# Mutations in an antibody Fv against an ArsR/SmtB family metalloregulator

The starting design is an antibody Fv modelled against a metalloregulator ArsR/SmtB family transcription factor from Agrobacterium vitis. Its light chain (LC) lies across a target helix and the neighbouring strands, while its heavy chain (HC) meets the strands.

Target: MLMGLSDTAVSSVVFTFDCEVAARLIATIAHPARLEVMRLVVLREWDVGSLAARVNLSQSALSQHLKKLRDAGLVTTRREAQSILYFCQSSEIRRLLASVEEALAPE

Starting design: VH: QVQLQQSGAELMKPGASVKISCKSTGYTITEKAIEWIKQRPGHGLEWIGEINPKKGTTNYNEKFKGKATFTADTSSNTAYMQLSSLTFEDSAVYYCAREGDSENVNELAYWGQGTSVTVSS VL: DIVMTQSPSSLSASLGGRVTITCKASQDIIYHLGWYQHRPGKGPRLLIHYTDHLQPGIPSRFSGGGSGRDYSFNISNLEPEDIATYYCLQVGGALTFGGGTKLEIK

In silico complex, binder last:
Amino acid sequence: MLMGLSDTAVSSVVFTFDCEVAARLIATIAHPARLEVMRLVVLREWDVGSLAARVNLSQSALSQHLKKLRDAGLVTTRREAQSILYFCQSSEIRRLLASVEEALAPE
Amino acid sequence: QVQLQQSGAELMKPGASVKISCKSTGYTITEKAIEWIKQRPGHGLEWIGEINPKKGTTNYNEKFKGKATFTADTSSNTAYMQLSSLTFEDSAVYYCAREGDSENVNELAYWGQGTSVTVSS
Amino acid sequence: DIVMTQSPSSLSASLGGRVTITCKASQDIIYHLGWYQHRPGKGPRLLIHYTDHLQPGIPSRFSGGGSGRDYSFNISNLEPEDIATYYCLQVGGALTFGGGTKLEIK
């Protein structure tokens, strides 16, 4: 016997991503401040002071969020003279943020 | 695998100059800066400075300006430190080191074996 | 320059014991701190980067922590191979080492 009449209509969508990996990524960015930071660091490099001012956080509060993002491998750094610059060059993360924008942007 | 191989021990007289080499293998020297570190007997580690072989730029700890000079030869994949006007205070073990890759970038993940410099009359 | 004040300058402890070493920075170094082991006759070895990230191959009995200006390093279940001098290094600006801690096991 064939299954219910809706099953064949849905079977064209196949997801192959690892649910544990995806859940960890989503949990890491599931915070308004960390999402704001991610939207900025995918576009250019930021020192901690400039980034704190941009997201309206103290340097201490921002650094705790950056630690979580760095621990998860979502943000990396480079040293330039007397500063550490934070950035993300992952095309996967840029695509994820673009999908969030497409789904949730006003209008 | 990344390795840093330093030149051998040096026995020097006060007033002389010495040049220590640090040959890199497992990567191209223009990819990363080379750091130089001093350790005197009974003392801790002290950062001397760095050379960026790609940009040709150097950054010295103020304490060592005029004492140490960094150069690099990209064709031999080798960095150099010259110590001038040697005094007994320059007797130490000198290390070269390189920062790590993406996970431990900014830290000194790779170290040479050290070069002992002894200044005596 | 950022001054790193490392304490204590020396330690003596028993096999199987636990030790704690601290480093205080003269300003906020925002987790940009590593811990290094230096055995006589060898080059220093990186143990921990970015405050608490263990290097590959380093036993989990080594650990780090802290934030802001105050950082700590712990060794548990001390083994004879842990006899060494330990250093913190801040990497946020001009590199500066702590003064070192000489560990002896009795």

Numbering is sequential along each chain. Binder residues carry an HC or LC label, and unlabelled residues belong to the target. Every structure and binding outcome here comes from computation, with no measurement behind it.

On the helical side, LC I30, LC Y31 and LC Y50 provide packing, LC D52 pairs with K67, and LC H53 hydrogen-bonds to D71. On the strands, LC H32 bonds to Y86 and HC N106 to T77. R79 is held by salt bridges from HC E35 and HC E50 and by the backbone of LC G93.

## Round 1: HC N106I

Isoleucine replaces the CDR-H3 asparagine that hydrogen-bonds to T77. By the model, the variant is far less likely to bind than the starting design, which remains the current lead. No reliable pose emerges, plausibly because a branched hydrocarbon cannot make the amide's bond.

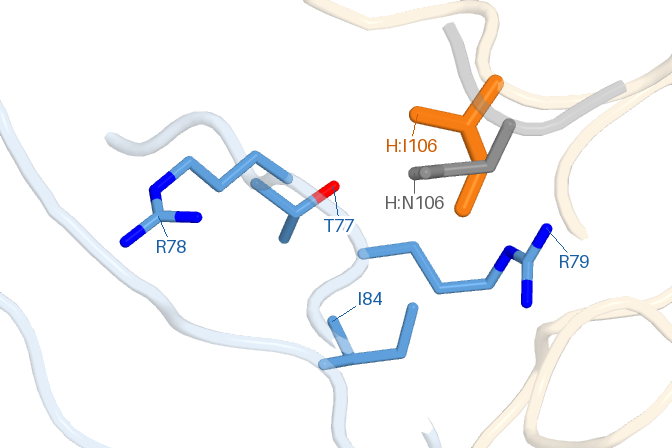
HC N106I overlaid on the earlier pose near T77 and R79, with the old side chain gray, the new one orange and target residues blue. Here and below, any dashes link polar atoms that lie close in one sampled model; the text follows the consensus of the predictions, so the two can differ.

## Round 2: LC Y50L + LC G93A

LC Y50 in CDR-L2 rests against K67 and R70, and LC G93 in CDR-L3 bonds to R79 through its backbone. The pair of mutations makes predicted binding far less likely, and the Fv cannot be placed with confidence. Either losing the ring or crowding the glycine's position could be responsible.

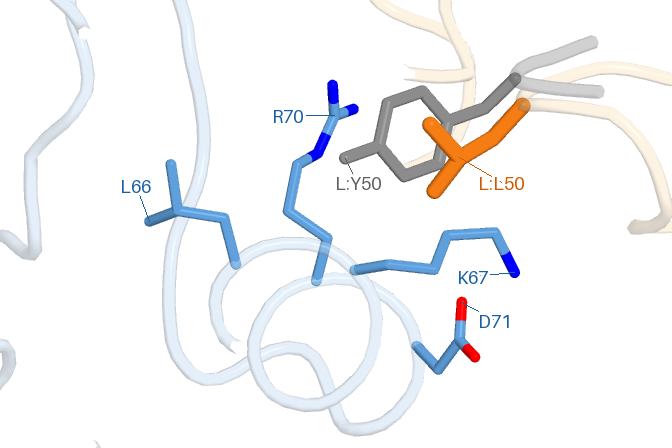
LC Y50L beside target K67, R70 and D71.

## Round 3: LC H32N

This CDR-L1 histidine touches I84 and hydrogen-bonds to Y86. With asparagine, the design is about as likely to bind in the model, and the current lead stays. The smaller amide keeps the Y86 bond but gives up I84, suggesting that the histidine's packing adds little.

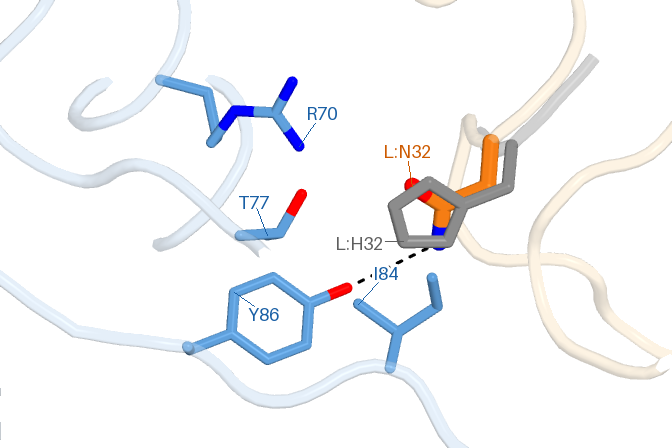
LC H32N with target R70, T77, I84 and Y86.

## Round 4: LC D52K

Lysine reverses the charge of a CDR-L2 aspartate that forms a salt bridge with K67 while lying near the acidic D71. The model finds binding far less likely and settles on no dependable pose. Pairing with K67 apparently matters more than relieving repulsion from D71.

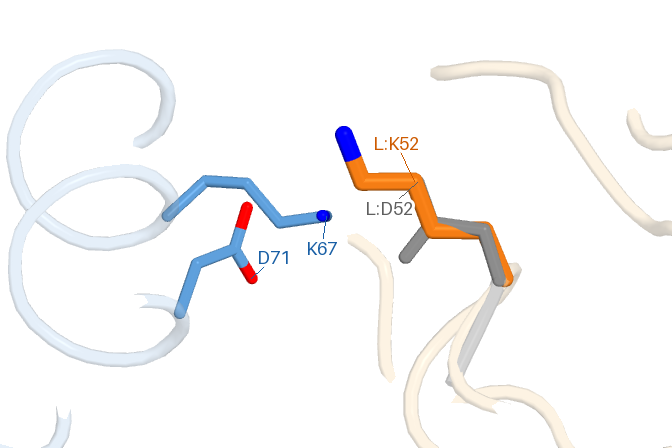
LC D52K superimposed on the earlier pose, near target K67 and D71.

## Round 5: LC Y50R

The tyrosine lying against K67 and R70 becomes arginine, with no other mutation. This variant is predicted to be far less likely to bind. Its placement is uncertain, but a ring probably suits these long basic side chains better than another positive charge does.

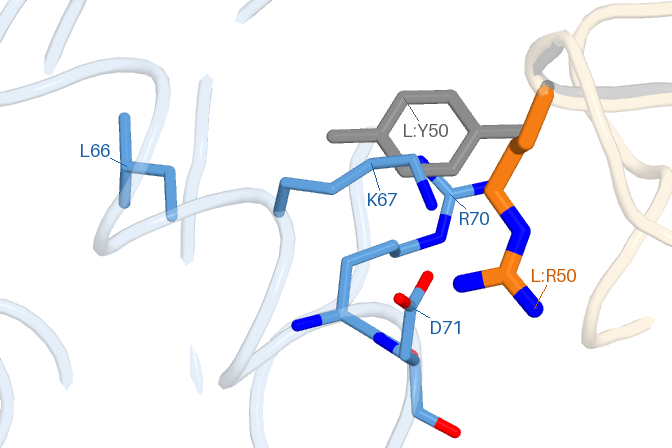
LC Y50R laid over the earlier pose, near target K67 and R70.

## Round 6: LC Y31F

The mutation removes the hydroxyl from a CDR-L1 ring that contacts S63 and K67. By the model, the result is more likely to bind, and it becomes the current lead. Phenylalanine keeps both contacts and adds Q64, perhaps because the ring settles more closely on the helix without a polar tip.

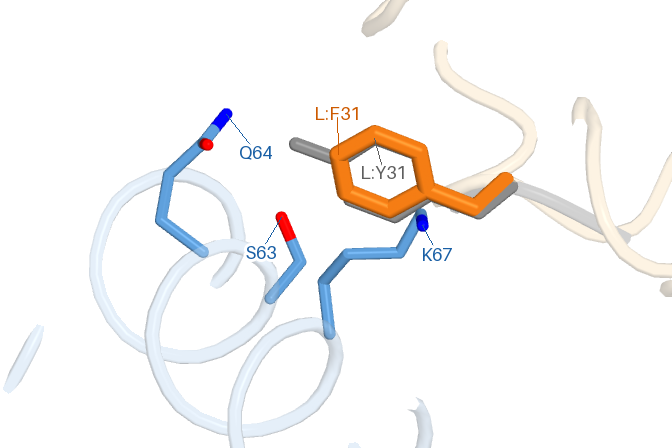
LC Y31F against target S63, Q64 and K67.

## Round 7: LC F31W

Tryptophan enlarges the ring that now covers S63, Q64 and K67. Binding becomes far less likely in the prediction, so phenylalanine stays. No trustworthy pose is found, and the indole may simply be too bulky for this spot.

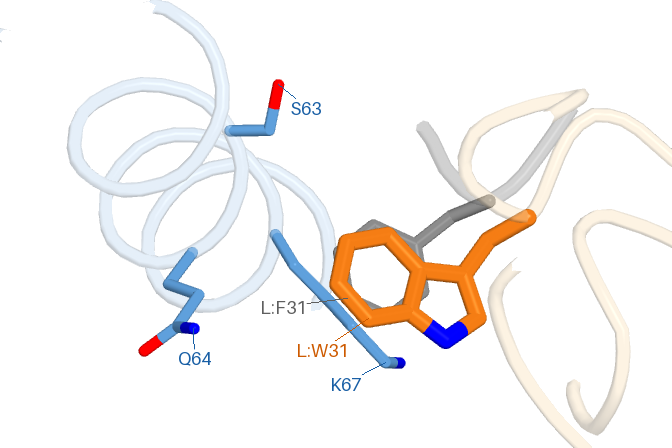
LC F31W with target S63, Q64 and K67.

## Round 8: LC D52F

The aspartate paired with K67 is exchanged for an uncharged ring. The model rates the variant far less likely to bind and cannot position it reliably. Lysine and phenylalanine both remove the salt bridge, which points to its loss as the shared cause.

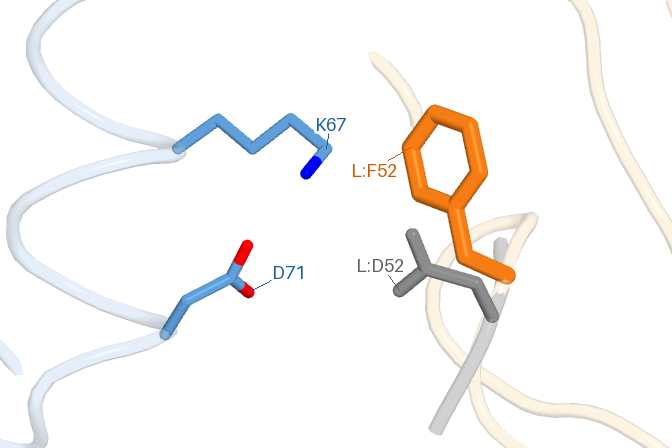
LC D52F near target K67 and D71.

## Round 9: HC N104D + LC H32W

HC N104 in CDR-H3 has no stable target contact, while LC H32 meets I84 and Y86. Together, the mutations give a design that is more likely to bind by the model, and both enter the current lead.

HC D104 makes a salt bridge and a backbone hydrogen bond with R70 and leans on T76. LC W32 keeps the Y86 bond and spreads over R70, T77, I84 and Y86. Around R79, LC V91 gains a backbone bond, while the HC E35 salt bridge and LC L95 packing disappear. Broader packing and charge pairing could each help, and this round cannot separate them.

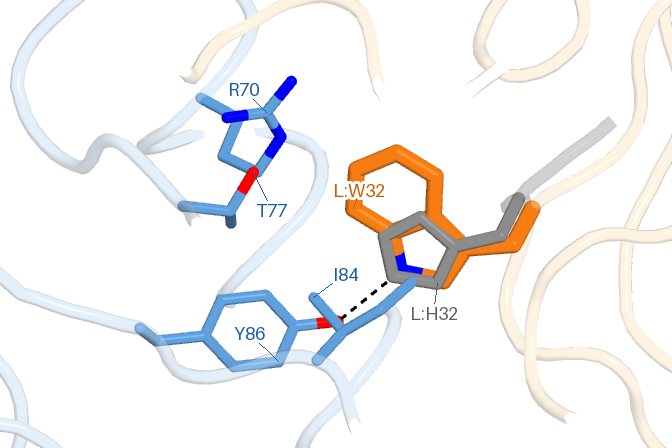
LC H32W among target R70, T77, I84 and Y86.

## Round 10: LC D28T + LC I30N

In CDR-L1, LC D28 only grazes S60, and LC I30 sits against V48 and S63. The predicted likelihood of binding is essentially unchanged, and neither mutation is kept. LC T28 makes no lasting contact and LC N30 retains only S63, so the V48 contact seems dispensable, unless the two mutations offset each other.

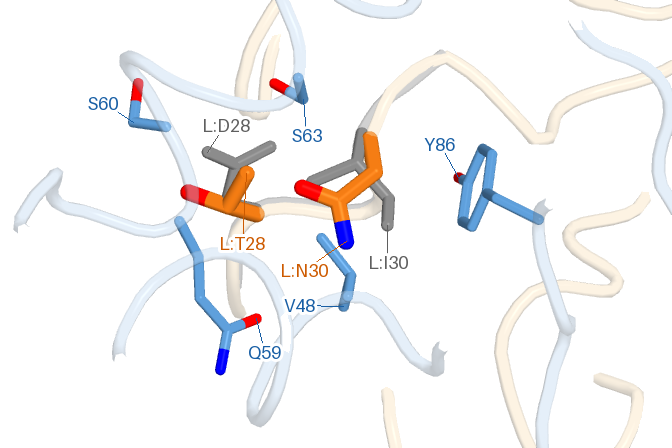
LC D28T + LC I30N near target V48, S60 and S63.

## Round 11: LC D28H + LC W32D

Histidine replaces the aspartate beside S60, and aspartate replaces the tryptophan covering R70, T77, I84 and Y86. This design is far less likely to bind, by the model. LC H28 brushes S60 and S63, and LC D32 keeps only R70, now as a salt bridge. HC E35 regains R79, and HC N106 reaches I84. Losing the indole's packing and Y86 bond is a plausible cause, although LC D28H may contribute.

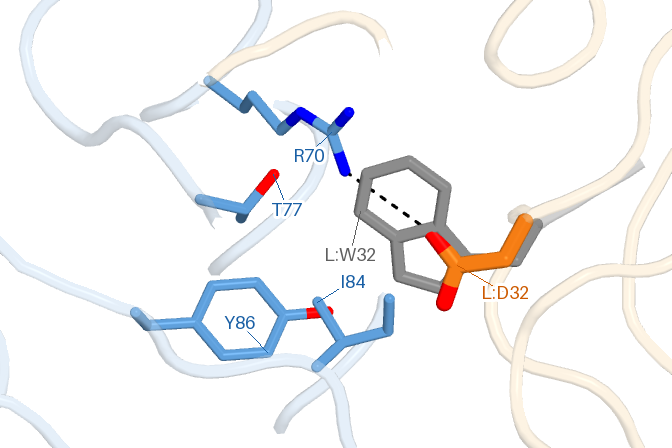
LC W32D with target R70, T77, I84 and Y86.

## Round 12: HC D104S

Serine replaces the aspartate that engages R70 and T76. The model sees binding as about equally likely, and the current lead keeps aspartate. Serine holds no steady contact, so those interactions appear optional. This hints that LC W32 supplies more of the gain in round 9.

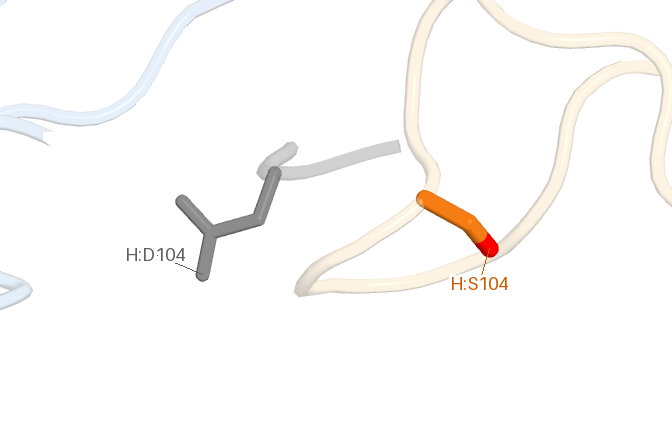
HC D104S with the old binder laid onto the new pose and no target residue near enough to draw.

## Round 13: LC G92N

This CDR-L3 glycine lies at the fringe of R79, Q82 and I84. Asparagine makes the design more likely to bind in the model and joins the current lead. It only skims Q82 and I84, so the contacts do not explain the gain.

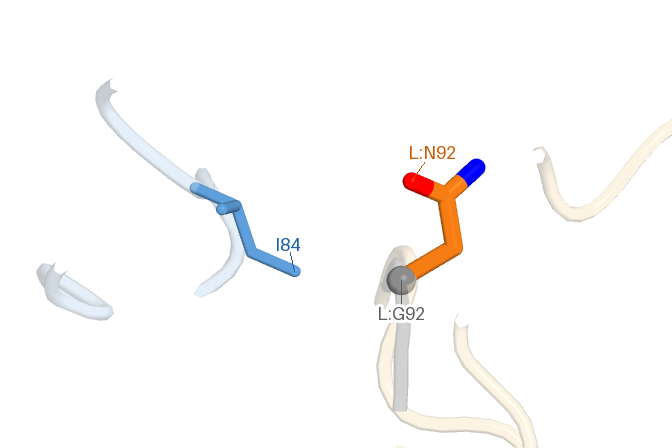
LC G92N beside target I84.

## Round 14: HC D104F

In the current lead, HC D104 pairs with R70, touches T76 and bonds to the T77 backbone. With phenylalanine, predicted binding is less likely. The new residue meets T76 and bonds to R70 through its backbone. Packing also appears between HC E103 and T76, HC N106 and T77, and LC H53 and D71, but HC N106 loses its bond to the R79 backbone. Since serine is tolerated, a bulky ring shifting the loop is a likelier cause than the missing charge.

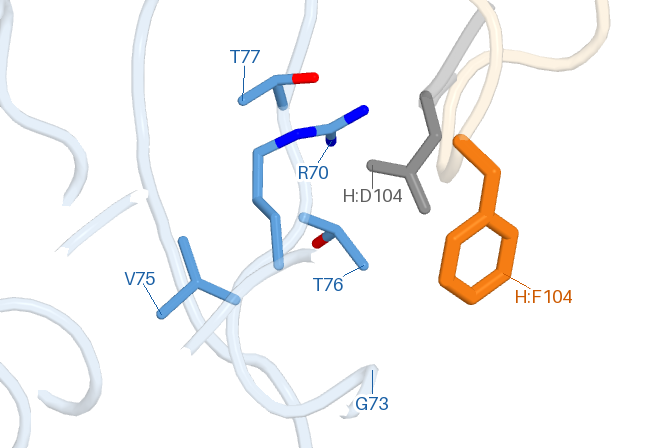
HC D104F near target R70, T76 and T77.

## Round 15: LC I30Y

Tyrosine takes the place of the isoleucine on V48 and S63. By the model, the variant is less likely to bind than the current lead. The ring keeps those contacts, adds Q59 and S60, and hydrogen-bonds to Q59, so the contacts leave the decline unexplained.

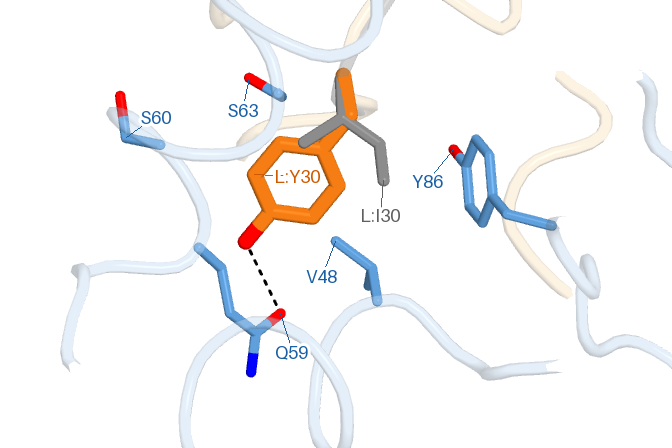
LC I30Y with target V48, Q59, S60 and S63.

## Round 16: LC F31M

A flexible methionine replaces the ring on S63, Q64 and K67. The model judges binding less likely, and phenylalanine is retained. Methionine reaches only K67, suggesting that a flat ring covers this stretch of helix better.

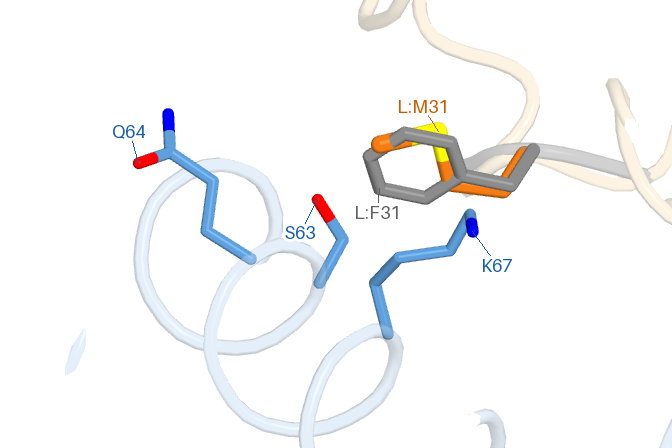
LC F31M beside target S63, Q64 and K67.

## Round 17: LC D52G + LC A94F

LC D52 pairs with K67, while LC A94 in CDR-L3 lightly touches R79 and Q82. The double mutant is computed to be far less likely to bind. LC F94 rests on Q82, but LC G52 makes no stable contact, and LC W32 and LC Y50 lose their packing on Y86 and K67, respectively. Loss of the salt bridge would fit the earlier LC D52 variants, though LC A94F is not tested alone.

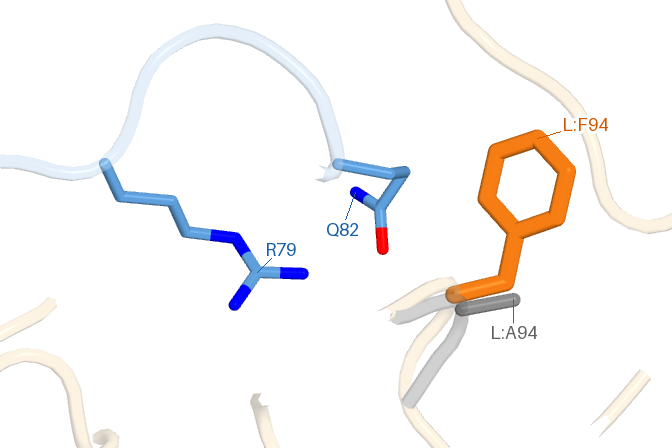
LC A94F near target R79 and Q82.

## Round 18: LC D28V

Valine replaces the peripheral aspartate that grazes S60. Binding is far less likely by the model, and the current lead stands. Valine has no persistent contact, and LC W32 loses its packing on Y86. An indirect effect on CDR-L1 is possible, but the contacts hardly account for so large a drop, given that the similarly shaped threonine is tolerated alongside LC I30N.

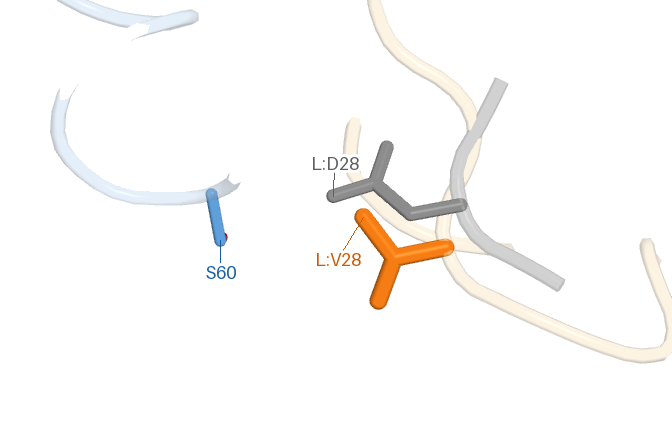
LC D28V near target S60.

## Final design: HC N104D + LC Y31F + LC H32W + LC G92N

The best design is the current lead from round 13. By the model, it is far more likely to bind than the starting design, although its interface is predicted with only moderate confidence.

Final design: VH: QVQLQQSGAELMKPGASVKISCKSTGYTITEKAIEWIKQRPGHGLEWIGEINPKKGTTNYNEKFKGKATFTADTSSNTAYMQLSSLTFEDSAVYYCAREGDSEDVNELAYWGQGTSVTVSS VL: DIVMTQSPSSLSASLGGRVTITCKASQDIIFWLGWYQHRPGKGPRLLIHYTDHLQPGIPSRFSGGGSGRDYSFNISNLEPEDIATYYCLQVNGALTFGGGTKLEIK

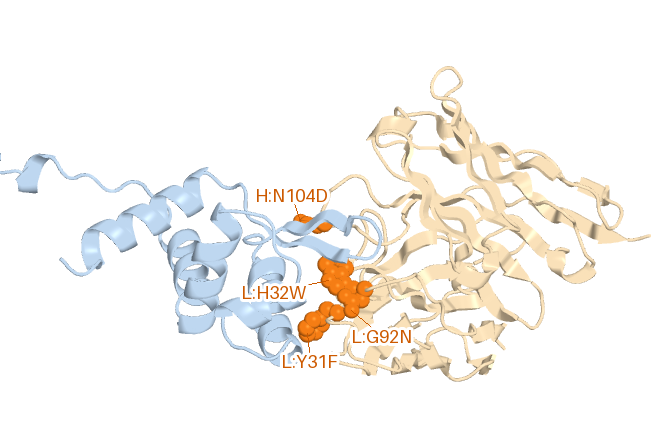
The final complex, with the target pale blue, the binder pale orange and side chains that differ from the start as orange spheres.

## What this target wants from a binder

The predictions favor aromatic packing and a well-placed acid around the basic K67 and R70. LC 31 does best with phenylalanine, ahead of tyrosine and methionine and far ahead of tryptophan. LC 50 favors tyrosine, and LC 52 an aspartate to pair with K67. At LC 32, tryptophan appears to suit the space between helix and strands while preserving the Y86 hydrogen bond.

Along the strands, the predictions favor polar contacts: asparagine at HC 106 for T77 and the R79 backbone, with backbone bonds from LC V91 and LC G93 to R79. Asparagine is preferred to glycine at LC 92 for unclear reasons, and HC 104 accepts a small polar residue, either aspartate or serine.

The model disfavors removing the LC 52 acid, placing positive charge next to K67, and putting bulky rings at HC 104 or LC 30. It also disfavors branched hydrocarbons at HC 106 and LC 28. Extra contacts alone do not make predicted binding more likely, and residues at the edge of the interface are not necessarily free to change.